Mutations in a minibinder against a Rickettsia conorii peptide deformylase-like protein

The binder covered a surface of the Rickettsia conorii peptide deformylase-like protein comprising a partly hydrophobic pocket, a neighbouring arginine-bearing loop and a strand with nonpolar side chains. All structures were computed, and each binding outcome came from scoring a predicted interface rather than from measurement.

Target sequence: MNQDKPYYQIVYAPNDIFKKQAEYIDIVDDNIRTIVDKMLQNLHIERAVGLGANMVGILKRIAVVDLHENNKSSPIVFINPNITYFSEEKQTFIEGSLSFPGIEASITRSKAIKVKYLDYNGNKQELAAEGFLATVIQHEIEYLNGKTFLDSLSKLKRDTLLKKMLKHIKLHPPHIHGSGCRH

Starting binder, 66 residues: SWNYDSYEESRDRFRERLKEVFSKEGDESYLLLTNDELAMIGMLYFADEISLDEALAKARAIIAKK

The two are predicted to dock like this:
Amino acid sequence: MNQDKPYYQIVYAPNDIFKKQAEYIDIVDDNIRTIVDKMLQNLHIERAVGLGANMVGILKRIAVVDLHENNKSSPIVFINPNITYFSEEKQTFIEGSLSFPGIEASITRSKAIKVKYLDYNGNKQELAAEGFLATVIQHEIEYLNGKTFLDSLSKLKRDTLLKKMLKHIKLHPPHIHGSGCRH
Amino acid sequence: SWNYDSYEESRDRFRERLKEVFSKEGDESYLLLTNDELAMIGMLYFADEISLDEALAKARAIIAKK
């Protein structure tokens, strides 16, 4: 185990972890904050907009999001997030995932949401999000519920993309982090 | 890959494309589009999910609602 590293290795699909629901966190303690700190480091290294704990092999209801608006890091930590409102108005973005390298898909989601969660310190929070932020939050919470962005697609489209991903991995084998590489 | 660099690139490239097309008509209304709206359409267009004509139609539809 690379327990002394300040980040985790990314779990790549296919993997059964993406079919499982993440476990509820009873108490936000220092062990949970250590997981969050490492996930935030993964987010920074990959320059990713979002990351769920299952993408680093941890079945806990934790996600982190950072859009870097105005070239400024402004991460949001979501512990036990629950979307309590979905707008009727929809929007469509191209989505991808660190766990599904080399592919992306057009995904339709609610334009605006409200989400309740615990923050880094375990305090109750509520956030109203719209636009790209709303899409990223919906994407990450879906992963915690054992579903991925590919699950809303037709079987044919999903199978085609998974073949593309396998070809991509063959041509660009995933790197072990610590070398400074992006995949 | 889905990251903030890709979002910014798609937004900025699409803004420039709109400037090129709209300027031929003396139209500056593309300036009403937000970063998210530009990125949303730009990401679809540069991923070949929609044509340029479809991207322009989406942009004009959003502008018309403002």
């Amino acid at each position: 185990m690379n327990q002394d590293k300040p980040y985790y290795q990314i779990v790549y699909a296919p993997n059964d972890i993406f079919k499982k629901q993440a476990e509820y966190i009873d108490i936000v303690d220092d062990n949970i904050r250590t997981i969050v700190d490492k996930m935030l480091q993964n987010l920074h290294i990959e320059r990713a907009v979002g990351l769920g704990a299952n993408m680093v092999g941890i079945l806990k209801r934790i996600a982190v999001v950072d859009l870097h608006e105005n070239n400024k890091s402004s991460p949001i930590v979501f512990i036990n997030p629950n979307i309590t409102y979905f707008s009727e108005e929809k929007q469509t973005f191209i989505e991808g995932s660190l766990s599904f390298p080399g592919i992306e898909a057009s995904i339709t989601r609610s334009k605006a949401i409200k989400v309740k969660y615990l923050d880094y310190n375990g305090n109750k929070q509520e956030l109203a999000a719209e636009g790209f932020l709303a899409t990223v939050i919906q994407h990450e919470i879906e992963y915690l519920n054992g579903k991925t962005f590919l699950d809303s697609l037709s079987k044919l489209k999903r199978d085609t993309l998974l073949k593309k991903m396998l070809k991509h991995i063959k041509l660009h084998p995933p790197h072990i982090h610590g070398s400074g590489c992006r995949h | 890959s889905w990251n903030y660099d890709s979002y910014e690139e798609s937004r900025d490239r699409f803004r420039e494309r709109l400037k090129e097309v709209f300027s031929k008509e003396g139209d500056e209304s593309y300036l009403l589009l937000t970063n998210d709206e530009l990125a949303m359409i730009g990401m679809l267009y540069f991923a070949d999910e929609i044509s340029l004509d479809e991207a322009l139609a989406k942009a004009r539809a959003i502008i018309a609602k403002k």

The binder's Trp2 sat in the pocket, among target residues including Val49, Phe132, Val136 and His139. Binder helix 1 met the target's Arg47 loop, while helix 3 lay across the Thr92–Ile94 strand. Each variant was made from, and compared with, the best design so far. Mutated residues belong to the binder, and their contact partners to the target.

1. Trp2→His/Met40→Gln/Met43→Ile changed the pocket residue and two helix 3 methionines, which touched Thr92 and Phe93 (Met40) and Ile94 (Met43). The mutations pushed predicted binding sharply downward. No reliable binding mode emerged, possibly because histidine filled less of the pocket, although the three effects could not be separated.

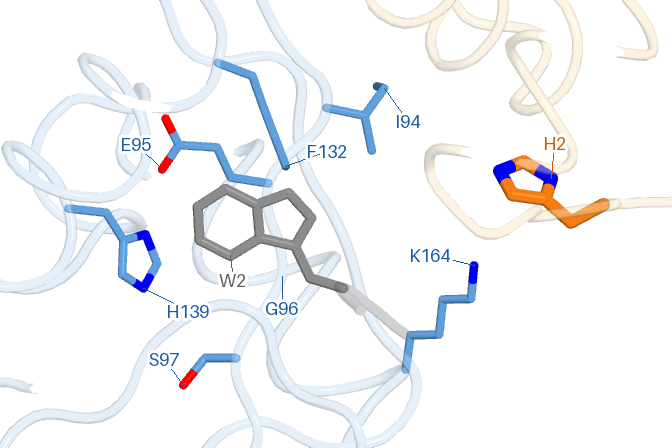
Trp2→His overlaid on the earlier pose, with the old side chain gray, the new one orange and target residues, including Phe132 and His139, blue. Each close-up shows one of several predicted models, with close polar atoms joined by dashes; the text counts only contacts that most of the models share.

2. Tyr4→Arg/Ala39→Ser/Met40→Leu replaced the helix 1 tyrosine that hydrogen-bonded to Arg47 and rested against His68, along with Ala39, which grazed Phe93, and Met40. The variant was dropped, with far worse predicted binding. Its position on the target was uncertain; repulsion between the new arginine and the target's Arg47 may have contributed.

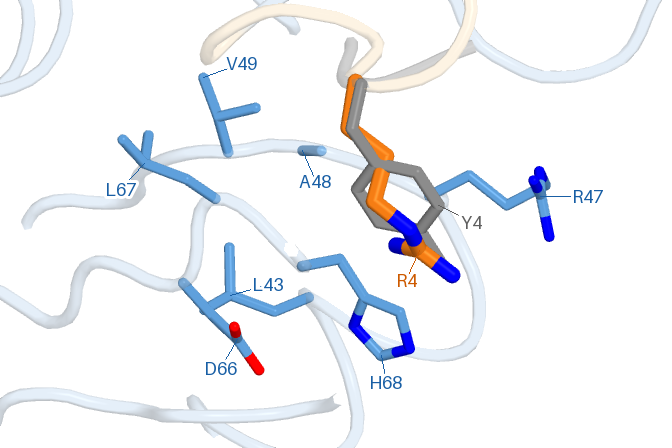
Tyr4→Arg beside target Arg47 and His68.

3. Tyr7→Phe/Met43→Lys/Glu49→Asp altered a helix 1 contact with Phe132, a helix 3 contact with Ile94 and a loop contact with Ile94 and Ser106. The takeaway was a large deterioration in modelled binding. No dependable complex was obtained, perhaps because charged lysine suited the nonpolar Ile94 poorly.

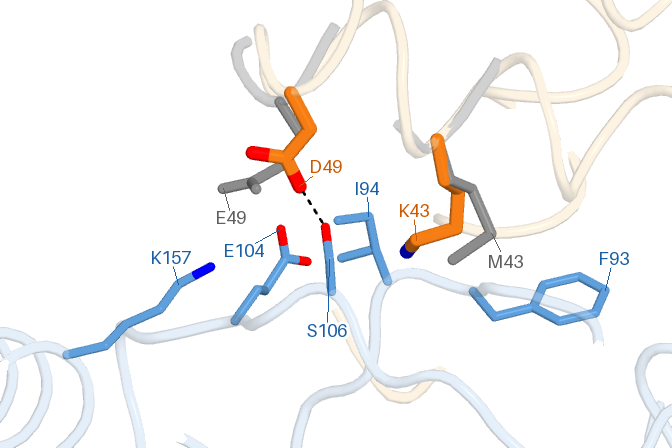
Met43→Lys and Glu49→Asp near target Phe93, Ile94 and Ser106.

4. Asn3→Leu/Asp36→Leu/Met43→Thr changed a loop residue that brushed Arg47, the helix 3 aspartate that hydrogen-bonded to the Phe132 backbone, and the methionine on Ile94. Swapping these in left a much weaker predicted binder, with no well-defined placement. Leucine's inability to reproduce the aspartate's hydrogen bond was one plausible cause.

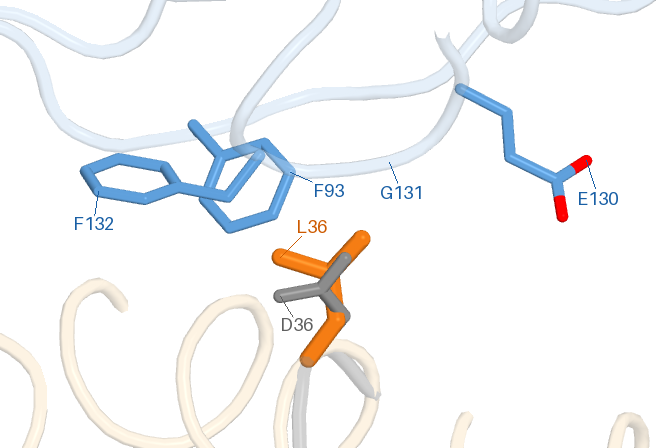
Asp36→Leu overlaid on the earlier pose, near target Gly131 and Phe132.

5. Tyr4→Met/Asp36→Glu/Glu49→Lys affected contacts with Arg47, Phe132 and Ser106, respectively. Together they drove computed binding steeply down. The new contacts could not be assigned, but loss of the aromatic ring, a longer acidic side chain and a charge reversal were all possible causes.

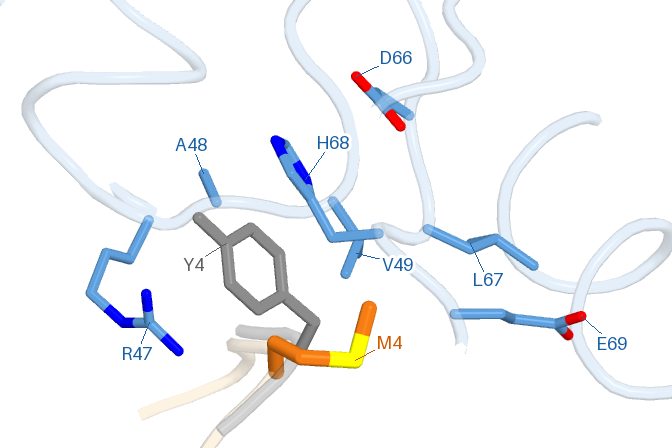
Tyr4→Met near target Arg47, Leu67 and His68.

6. Tyr4→Leu/Met43→Gln/Leu44→Glu replaced the tyrosine beside Arg47 and two helix 3 residues covering Ile94. This variant was discarded, as it was predicted to bind far worse. It found no convincing position, and its polar side chains probably made a poor cover for Ile94.

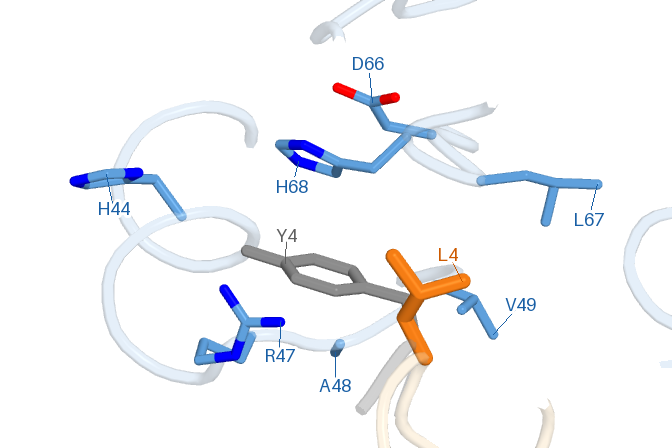
Tyr4→Leu near target Arg47, Val49 and His68.

7. Tyr4→Arg/Leu44→Phe/Glu49→Arg changed the same tyrosine, the leucine on Ile94 and the glutamate beside Ile94 and Ser106. The result was a severe decline in predicted binding. Arg4 kept the backbone hydrogen bond to Arg47 but brought like charges together. Phe44 spread across Thr92, Phe93, Ile94 and Ser106, and Arg49 hydrogen-bonded to Ser106, yet the binder's Met43 and Ala47 lost Ile94. Repulsion and crowding may have outweighed the added contacts.

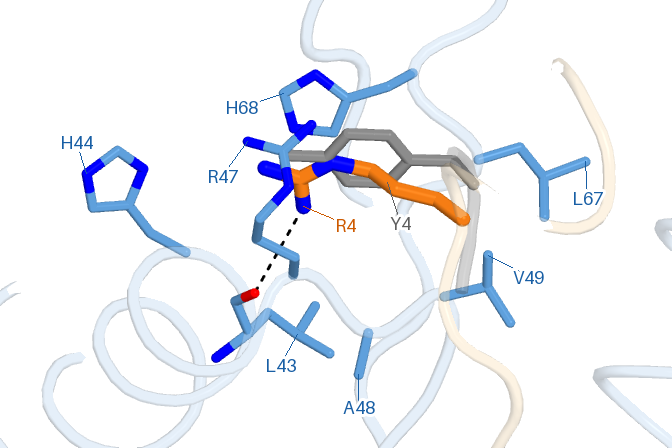
Tyr4→Arg among target His44, Arg47 and His68.

8. Asn3→Arg/Glu8→Val/Asp48→Gly involved peripheral residues: Asn3 lightly touched Arg47–Val49, Glu8 in helix 1 grazed His68 and Asn71, and loop residue Asp48 had no persistent partner. Introducing them gave a stronger predicted binder, which replaced the starting sequence as the best design so far. Arg3 formed a salt bridge with Glu46, hydrogen-bonded to its backbone and lay against Arg47, while Val8 and Gly48 made no lasting contact. The binder's Trp2 exchanged its hydrogen bond to the Ile94 backbone for one to Glu140 and gained a backbone pairing with Val49. The new charge pair was a likely contributor, though it was not tested alone.

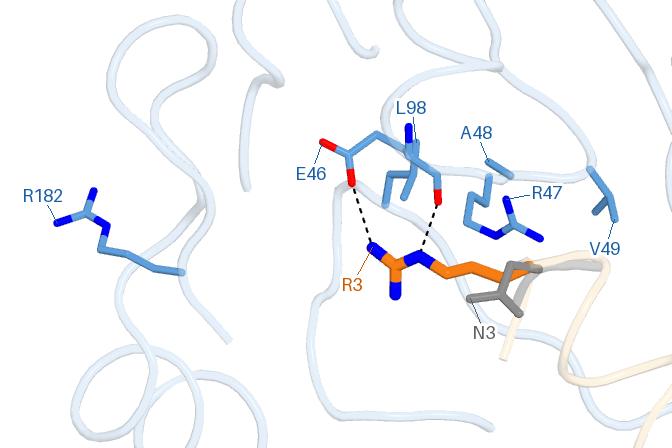
Asn3→Arg beside target Glu46 and Arg47.

9. Tyr7→Phe/Met43→Phe/Leu44→Phe put phenylalanine at positions touching Phe132, Phe93 and Ile94. This sent expected binding far lower. The complex could not be modelled reliably; adjacent rings may have crowded the strand, or the Tyr7 hydroxyl may have mattered.

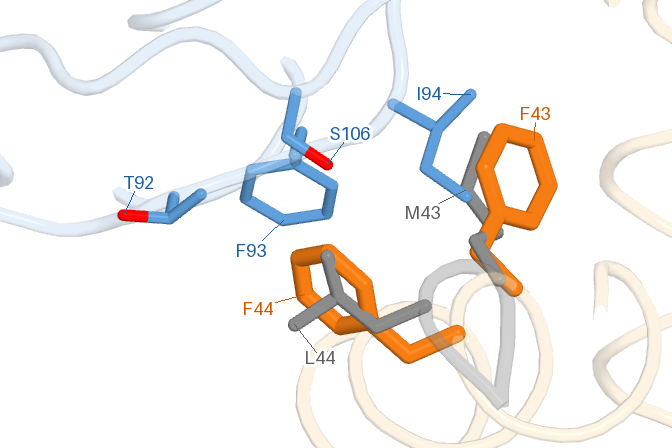
Leu44→Phe and Met43→Phe near target Phe93 and Ile94.

10. Arg3→Leu/Asp36→Trp/Ala47→Tyr replaced the partners of Glu46 and the Phe132 backbone, plus a small helix 3 residue on Ile94. The variant was rejected for much poorer computed binding. Leu3 touched Ala48, Trp36 lay against Gln91, Gly131 and Phe132, and Tyr47 extended to Glu104. However, the Glu46 salt bridge and the hydrogen bonds to Phe132 and Glu140 disappeared, suggesting that extra packing did not compensate for specific polar contacts.

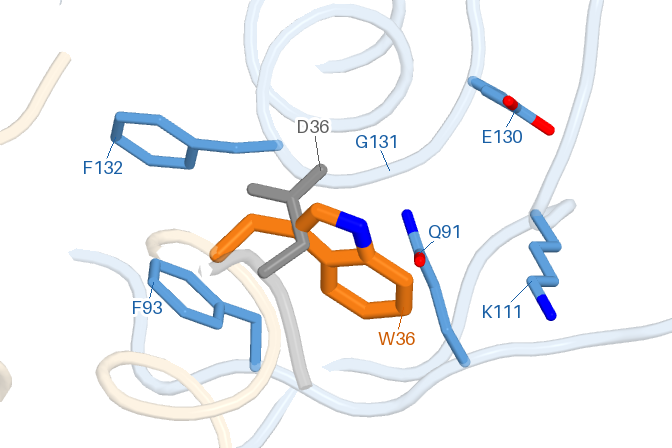
Asp36→Trp near target Gln91, Gly131 and Phe132.

11. Arg3→Ile/Asp5→Glu/Tyr7→Glu changed the residues salt-bridged to Glu46 and Arg47 and the tyrosine on Phe132. In sum, predicted binding deteriorated greatly. No trustworthy arrangement was found, plausibly because isoleucine could not pair with Glu46 and glutamate was a poor partner for Phe132.

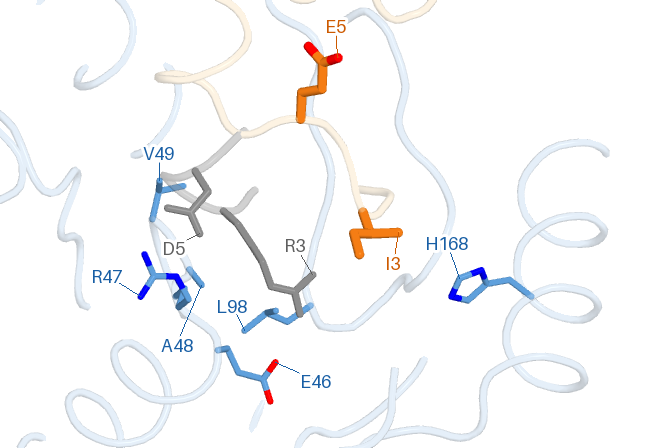
Arg3→Ile and Asp5→Glu overlaid on the earlier pose, near target Glu46 and Arg47.

12. Tyr4→His/Tyr7→Ile/Met43→Tyr reshaped the side chains facing the Arg47 loop, Phe132 and the Ile94 strand. These substitutions left a far weaker binder in the prediction. Its placement was unresolved, so contacts could not explain the loss.

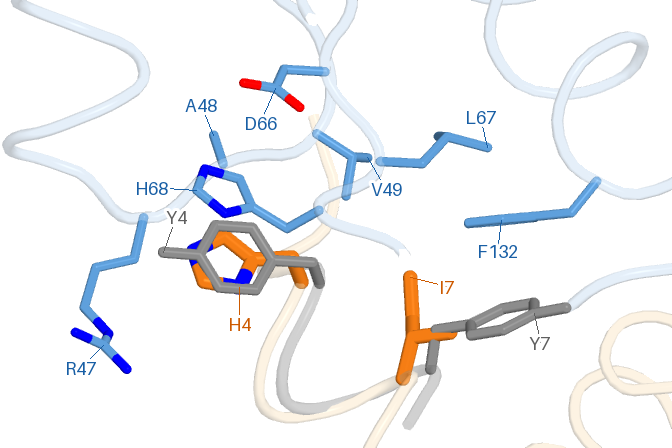
Tyr4→His and Tyr7→Ile near target Arg47, His68 and Phe132.

13. Trp2→Tyr/Arg3→Gln/Asp5→Ile replaced the pocket residue and the charged partners of Glu46 and Arg47. Modelled binding moved sharply downward, and no clear binding mode remained. Removing both charges while shrinking the pocket ring probably loosened the binder's N-terminal segment.

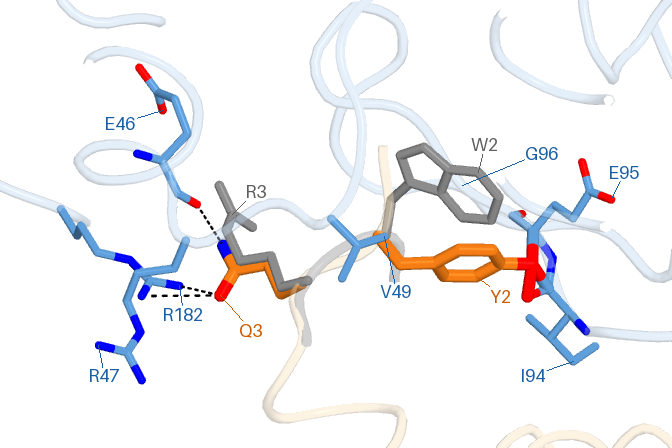
Trp2→Tyr and Arg3→Gln near target Glu46, Arg47 and Val49.

14. Val8→Asn/Leu18→Ala/Ser29→Asp changed two positions in helix 1 and one in helix 2, none in sustained contact with the target. The variant was predicted to bind better and was kept as the best design so far. Asn8 brushed Asn71, while the binder's Met43 gained Phe132 and its Met40 lost Thr92. These small shifts did not clearly explain the gain.

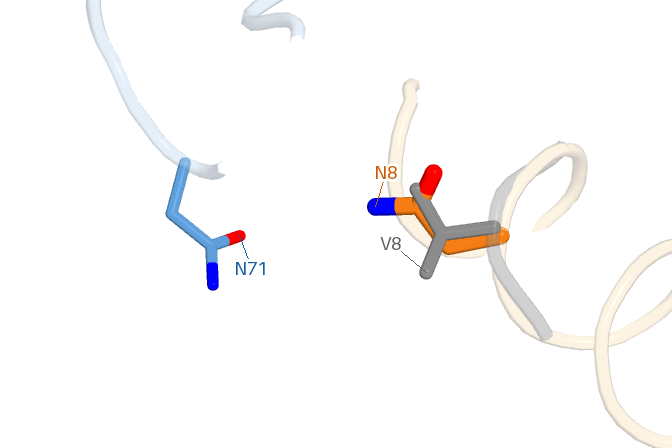
Val8→Asn beside target Asn71.

15. Trp2→His/Asp5→Glu/Met40→Gln altered the pocket residue, the helix 1 partner of Arg47 and the methionine on Phe93. The finding was a large fall in predicted binding. His2 kept the Val49 backbone pairing but touched Ser97 and Leu98 in place of Phe132, Val136 and His139. Glu5 preserved its salt bridge and Gln40 hydrogen-bonded to the Thr92 backbone, whereas the binder's Arg3 lost Glu46. An underfilled pocket was a likely cause.

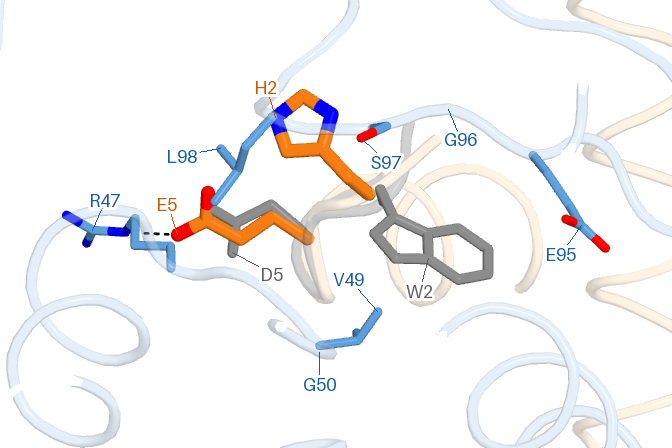
Trp2→His and Asp5→Glu near target Arg47, Val49, Ser97 and Leu98.

16. Glu9→Asp/Arg17→Leu/Lys58→Met changed residues in helices 1 and 4 that had no regular target partner. Swapping them in left an about equally good predicted binder, and they were not retained. The new side chains also stayed off the interface, which probably explained the indifference.

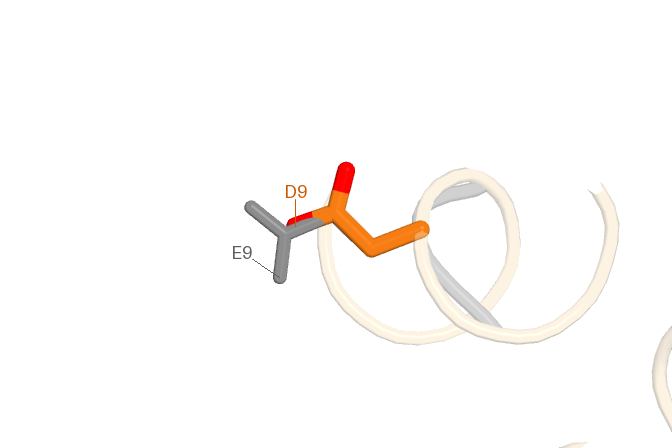
Glu9→Asp, with no target residue close enough to be drawn.

The best design overall was variant 14, which had a confidently modelled interface and better predicted binding than the start. Its net mutations were Asn3→Arg/Glu8→Asn/Leu18→Ala/Ser29→Asp/Asp48→Gly.

Final sequence: SWRYDSYNESRDRFRERAKEVFSKEGDEDYLLLTNDELAMIGMLYFAGEISLDEALAKARAIIAKK

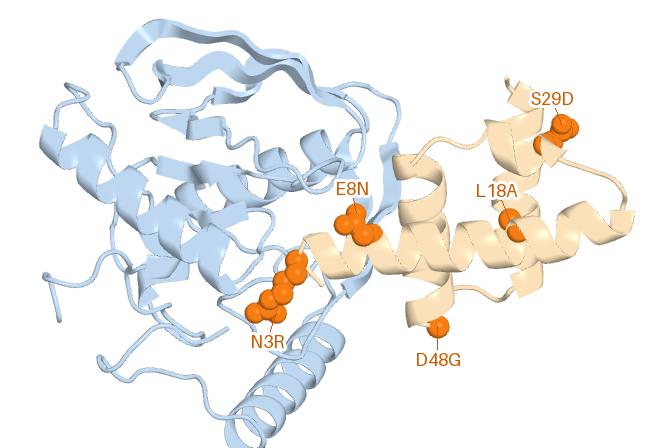
The final complex, with the target pale blue, the binder pale orange and side chains that differ from the start as orange spheres.

Because mutations always came in groups, preferences at single positions remained inferences. The predictions favored a binder with tryptophan at position 2, filling the pocket and hydrogen-bonding to the target's Val49 and Glu140. Beside it, they favored arginine at 3 for Glu46, tyrosine at 4 against Arg47 and His68, an acidic residue at 5 for Arg47, and tyrosine at 7 on Phe132. In helix 3, they favored aspartate at 36 for the Phe132 backbone and nonaromatic, nonpolar residues at 40, 43, 44 and 47 over Phe93 and Ile94. The changes they disfavored were a smaller pocket ring, positive charge at position 4, loss of the salt bridges, and polar or bulky aromatic side chains over the target's strand.